# Designing a minibinder for a Plectus sambesii CARD domain-containing protein

Target, a CARD domain-containing protein from Plectus sambesii: MDEINKRTLQLSTEMLVNDLLLSEAGIYAEMEAIPKINELLNQVEQKEKNESRKAAVEYLLAELQQFSNAAYHIFMDAIEKTGQKDIADKIIKEIRPNAVHLVLQEKKAKSG

Starting binder: SEEDRKRKEHIKQLKELYRKTKNPKQKKFLKDIIKALEKKDKSEAYVLIFRVGRAGYEDLHNEIIEIIFN

The predicted pose of the binder on its target:
């Protein structure tokens, strides 16, 4: 995925680790639409069961960055569709604008 | 205020981009973003900008970002 989407996930990690529900909200079924995601979702689900929801969220967010921009958008839609729109809204309205700012600052530093 | 000056300049640049844009769906996104900025509704504008990217209009998304965040 592009740098804006990667940075948005990175800045969102603390909130998502604290607040994002996985199996309890039914998010895995909504994320199955992501191409080639099944192996990752199986690993995330096992981490949730065997370790913790927080560990599973950390692992999911780290590995998801290797997927497409479409995967990012399906993930954001999955959060909203599983009754967690307040989390999605915070990412879109507050965190993503900050991620854009940082990415643009980094581009200026490399160009200038 | 300086913030109002920047907002008006961003609106001006987005209106110019609107005139150059041919795709009807892209023009609608630009129109709605311009309206949000005219209402001083930054949250609505950020949601609409995100939706441009979600629709797959990555070039348009990046052009809007360059206007509003630079």
């Amino acid at each position: 995925m592009d740098e804006i989407n990667k940075r948005t996930l990175q800045l969102s990690t603390e909130m998502l680790v604290n607040d994002l529900l996985l199996s309890e909200a039914g998010i895995y079924a909504e994320m199955e639409a992501i191409p080639k995601i099944n192996e990752l979702l199986n690993q995330v689900e096992q981490k949730e069961k065997n370790e913790s929801r927080k560990a599973a969220v950390e692992y999911l967010l780290a590995e998801l960055q290797q997927f497409s921009n479409a995967a990012y958008h399906i993930f954001m839609d999955a959060i909203e569709k599983t009754g967690q729109k307040d989390i999605a809204d915070k990412i879109i309205k507050e965190i993503r604008p900050n991620a854009v700012h940082l990415v643009l600052q980094e581009k200026k530093a490399k160009s200038g | 205020s300086e913030e109002d000056r920047k907002r008006k300049e961003h609106i001006k640049q987005l209106k110019e981009l609107y005139r150059k844009t041919k795709n009807p769906k892209q023009k609608k996104f630009l129109k709605d973003i311009i309206k949000a900025l005219e209402k001083k509704d930054k949250s609505e504008a950020y949601v609409l900008i995100f939706r441009v990217g979600r629709a797959g209009y990555e070039d348009l998304h990046n052009e809007i970002i360059e206007i509003i965040f630079n």

All structures and outcomes here were predicted by a model rather than measured, and real binding may differ.

## Along the binder's third helix

The first candidate carried R54H. In the starting binder, R54 lay against the target's H73 and formed a salt bridge with its D77. R54H yielded a binder predicted to grip the target far less firmly than the parent, meaning the best design so far. The model could not place it reliably, so there were no new contacts to inspect. Histidine is shorter and mostly uncharged, but without a structure, neither the lost charge nor an awkward ring could be singled out as the cause.

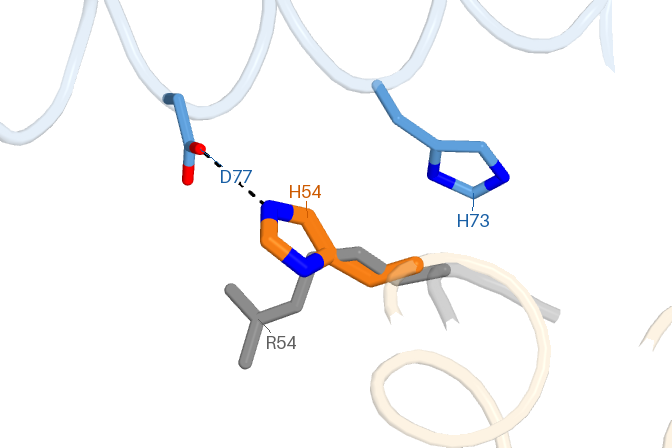
R54H beside the target's H73 and D77, with the old side chain gray, the new one orange and target residues blue. Each close-up shows one of several predicted models, with close polar atoms joined by dashes; only those that persist from model to model count as bonds in the text.

S43M replaced a small serine that rested against the target's K93. Against the parent, this variant was predicted to bind much more weakly. Its position on the target was also uncertain. One possibility was that the long methionine needed more room than the space beside K93 allowed.

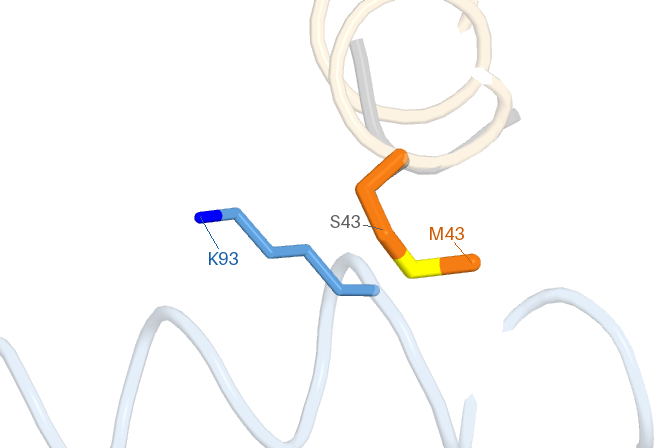
S43M next to the target's K93.

F50Y added a hydroxyl to a ring that sat among the target's H73, M76, I92 and R96. The mutation was predicted to be favorable for binding, and this candidate became the parent. Y50 kept H73, I92 and R96, touched Y72 in place of M76, and formed a hydrogen bond with H73. Tyrosine probably suited this partly polar site because it preserved the broad aromatic surface while offering a polar tip.

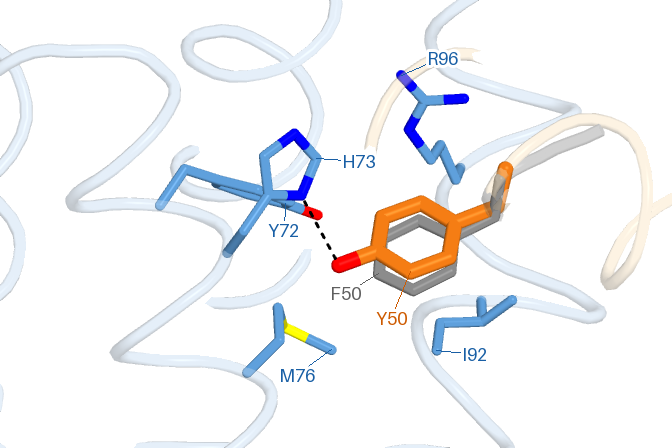
F50Y among the target's Y72, H73, M76, I92 and R96.

## Binder position 61, opposite the target's R96

H61E changed a histidine on the fourth helix that was hydrogen-bonded to the target's R96. It yielded a binder expected to hold the target more firmly than the parent, and it was carried forward alongside F50Y. E61 formed a salt bridge with R96. The likely gain was electrostatic, since a carboxylate can both accept hydrogen bonds from arginine and complement its positive charge.

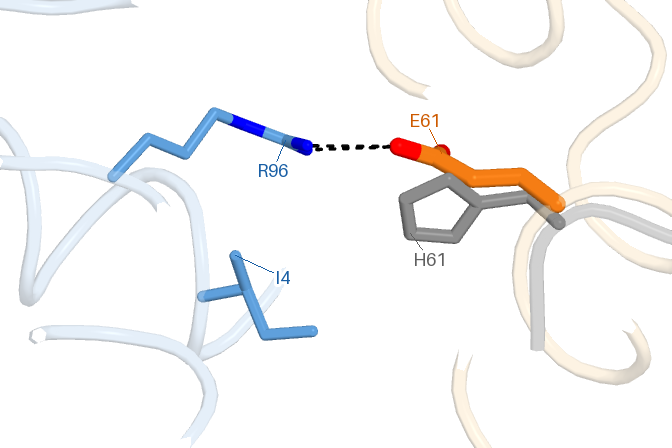
H61E with the target's I4 and R96.

E61R reversed the charge of the binder residue paired with R96. The variant was computed to bind more weakly than the parent. R61 found a salt bridge with the target's D2, but it also put positive charge near R96, while the binder's E58 came close to the similarly negative D2. These repulsions, together with the loss of the original pair, probably outweighed the new bridge.

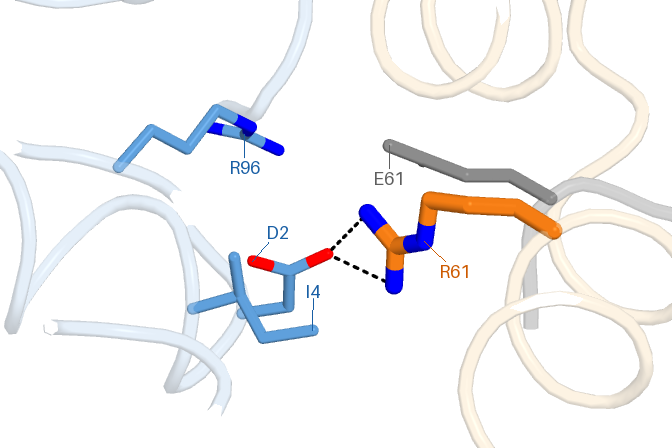
E61R with the target's D2, I4 and R96.

## Contacts across the third and fourth helices

S43G removed the side chain that leaned on the target's K93. The change was predicted to be roughly neutral for binding, and the parent kept its serine. G43 only grazed K93, suggesting that this contact contributed little. Taken with the methionine result, this pointed to small size as the main requirement at position 43.

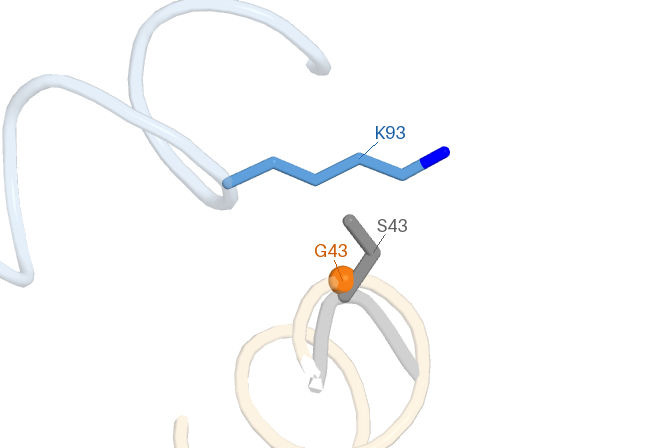
S43G beside the target's K93.

F69S altered the end of the fourth helix, where the binder's phenylalanine lay across the target's P97, V100, H101 and L104. It produced a binder with a far weaker predicted grip than the parent's. S69 reached only L104, and the binder's neighboring N70 lost its hydrogen bond to the target's K108. A small polar residue could not cover this largely hydrophobic patch, and the ring may also have held the binder's tail in place.

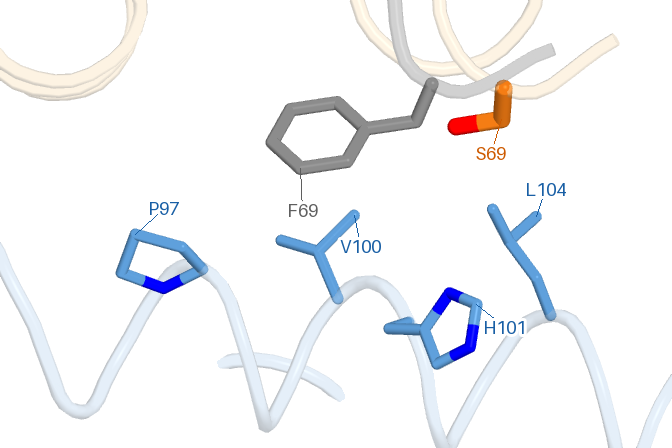
F69S with the target's P97, V100, H101 and L104.

E61N put a neutral amide in place of the glutamate that bridged to R96. Relative to the parent, the variant bound more weakly in the prediction. N61 made no lasting contact with the target. Asparagine can form hydrogen bonds, but being both shorter and uncharged, it presumably had little means of engaging the arginine.

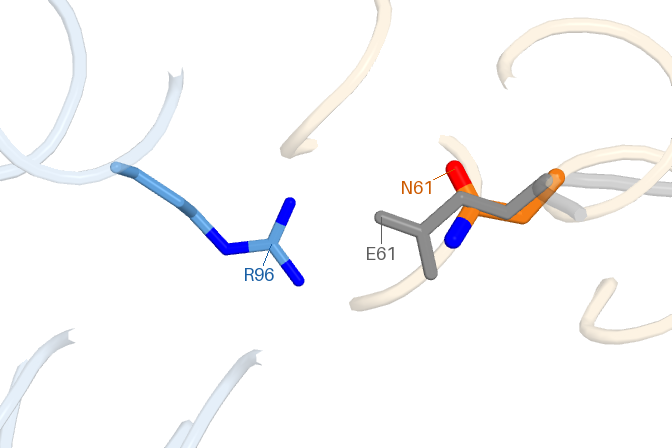
E61N opposite the target's R96.

R54V returned to the binder arginine that touched H73 and paired with D77. The mutation was neutral, or nearly so, for predicted binding, and R54 stayed. V54 still lay against H73 but had no salt bridge. That bridge therefore seemed dispensable, at least in this parent, so lost charge alone was a poor explanation for R54H. Histidine's shape may have mattered, although it had been tried before F50Y and H61E were in place.

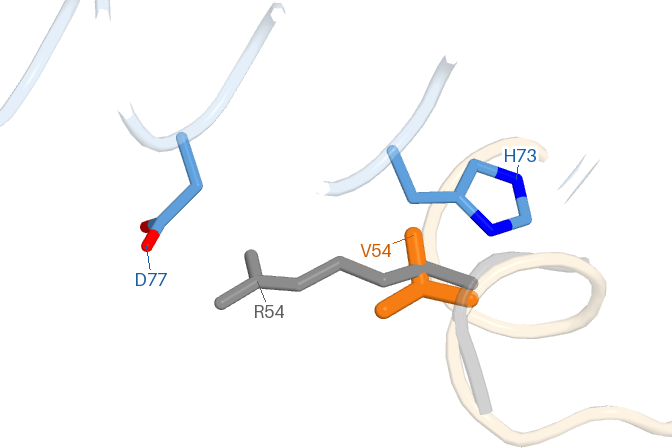
R54V beside the target's H73 and D77.

E61K replaced the acidic partner of R96 with lysine. The resulting binder was expected to grip the target much less firmly than the parent, and the model found no dependable binding arrangement for it. Repulsion from R96 was a plausible cause, as with arginine, but there were no contacts to show why lysine fared worse still.

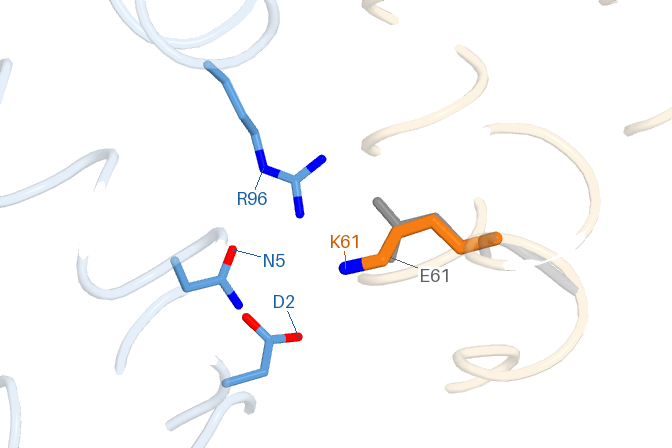
E61K, with the variant laid onto the earlier design's pose, near the target's D2, N5 and R96.

I68V trimmed a methyl group from a fourth-helix residue that had no consistent contact with the target. This variant was predicted to bind more tightly than the parent and took its place, now carrying F50Y/H61E/I68V. V68 had no consistent target contact either, so the contacts did not explain the gain. A subtle change in how the binder's helix settled was possible, but remained a guess.

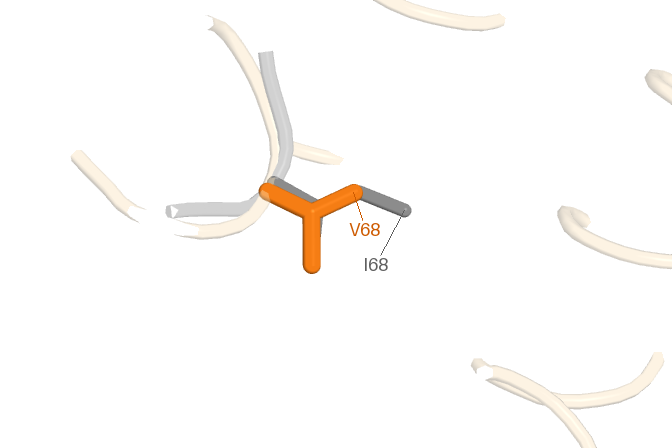
I68V, with no target residue close enough to be drawn.

## Binder positions 50 and 61, both beside R96

Y50I exchanged the ring lying against the target's Y72, H73, I92 and R96 for a branched aliphatic side chain. It was strongly unfavorable for predicted binding. I50 retained I92 and R96 but no longer touched Y72 or H73, and the binder's I65 lost contact with the target's V100. Hydrophobicity alone was apparently insufficient: the site seemed to need a ring's reach to span both sides.

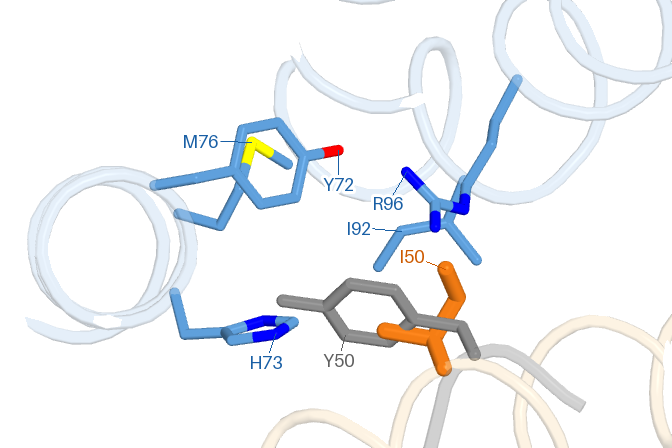
Y50I among the target's Y72, H73, M76, I92 and R96.

E61R was then tried in the parent containing V68, again replacing the glutamate paired with R96. It yielded a binder modelled to hold the target less firmly. As before, R61 bridged to D2 while sitting near the positive R96, and the binder's E58 approached D2. This time the binder's F69 also slipped away from the target's H101. The repeated pattern supported the inference that a bridge to D2 could not repay the charge conflicts accompanying it.

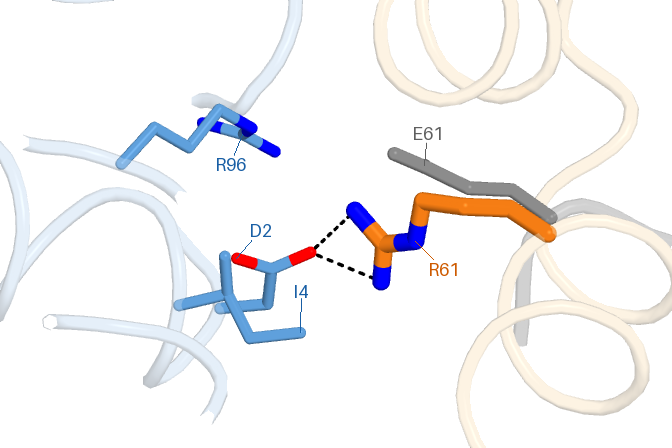
E61R in the V68 background, with the target's D2, I4 and R96.

E61A cut the side chain that bridged to R96 down to a methyl group. Compared with the parent, the variant was predicted to bind far more weakly. A61 had no stable target contact, the binder's E58 came near the like-charged D2, and its I65 lost the target's V100. Alanine brought no positive charge, so the result suggested that the attraction to R96 was valuable in itself and might help seat the fourth helix.

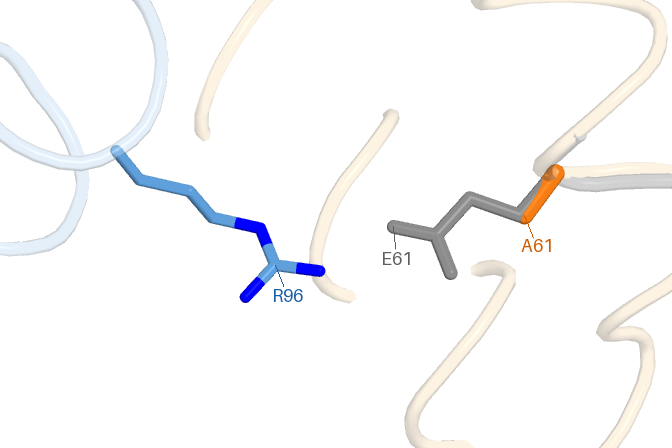
E61A opposite the target's R96.

E61M offered R96 a side chain of roughly glutamate's length, but without the carboxylate that had formed the bridge. The mutation was computed to be unfavorable for binding. M61 merely brushed R96. Filling the space was evidently no substitute for charge, although that light contact might explain why methionine cost less than alanine.

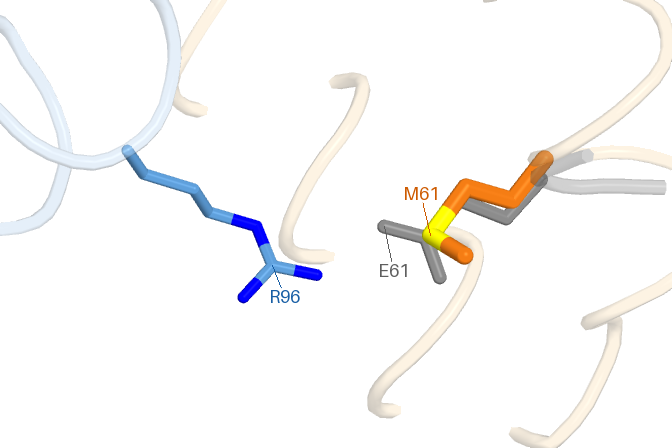
E61M beside the target's R96.

E61D kept the negative charge facing R96 but shortened the side chain by one carbon. It gave a binder expected to grip the target about as firmly as the parent, which retained E61. D61 made only slight contact with R96, and the binder's I65 no longer touched V100. Since the similarly sized asparagine had done worse, negative charge near R96 probably mattered more than a closely formed salt bridge. Electrostatic attraction can persist across a small gap.

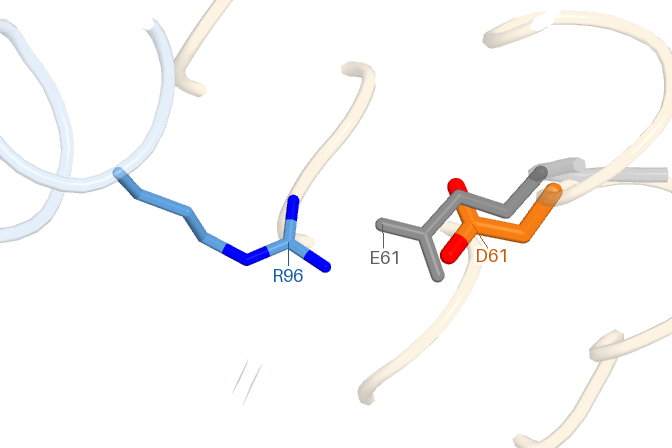
E61D opposite the target's R96.

Y50V placed a small branched residue where tyrosine had met Y72, H73, I92 and R96. Against the parent, this variant's predicted binding was weaker. V50 touched only the target's I92. Elsewhere, the binder's R54 gained a salt bridge with the target's E80, and its E58 gained a hydrogen bond to H73. These may have partly offset the missing ring, which would fit valine's smaller penalty compared with isoleucine.

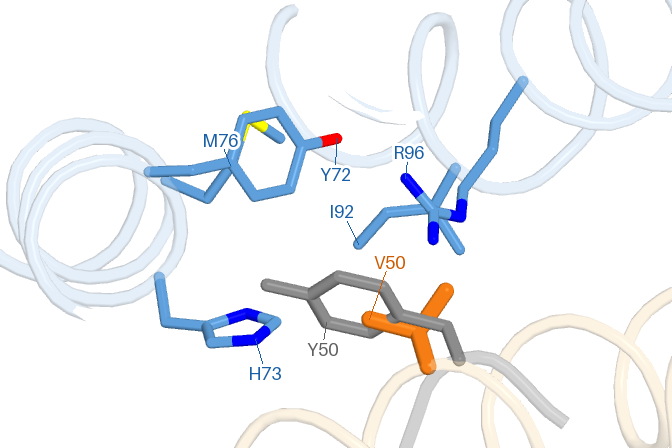
Y50V among the target's Y72, H73, M76, I92 and R96.

## The interface as a whole

The best design carried F50Y/H61E/I68V. It was predicted to bind far better than the starting binder, and its interface was modelled with confidence.

Final binder: SEEDRKRKEHIKQLKELYRKTKNPKQKKFLKDIIKALEKKDKSEAYVLIYRVGRAGYEDLENEIIEIVFN

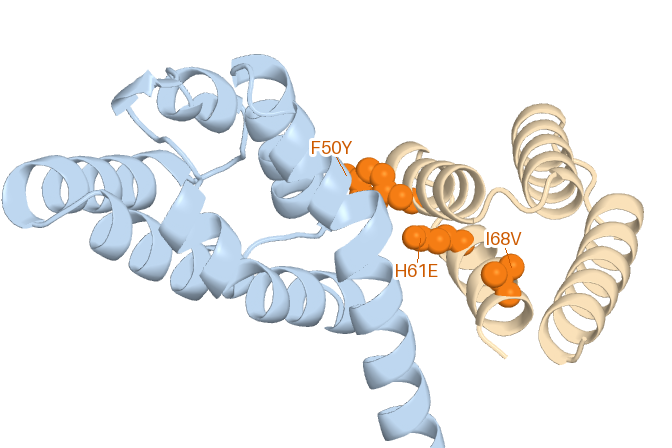
The whole final complex, with the target pale blue, the binder pale orange and the side chains that differ from the start as orange spheres.

The predictions favored an interface carried by binder positions 50, 61 and 69. Position 50 needed an aromatic ring against the target's Y72, H73, I92 and R96. Tyrosine did best, although its hydrogen bond to H73 was not evident in the final model. Position 61 needed an acid facing R96, with glutamate and aspartate about equal. At position 69, a large hydrophobic ring suited the patch formed by the target's P97, V100, H101 and L104, though serine was the only alternative tried.

Around these anchors, the predictions favored a small residue at binder position 43, accepted arginine or valine at 54, and preferred valine to isoleucine at 68 for no visible reason. They argued against methionine at 43, histidine at 54, branched aliphatic residues at 50, a small polar residue at 69, and neutral or positive side chains at 61.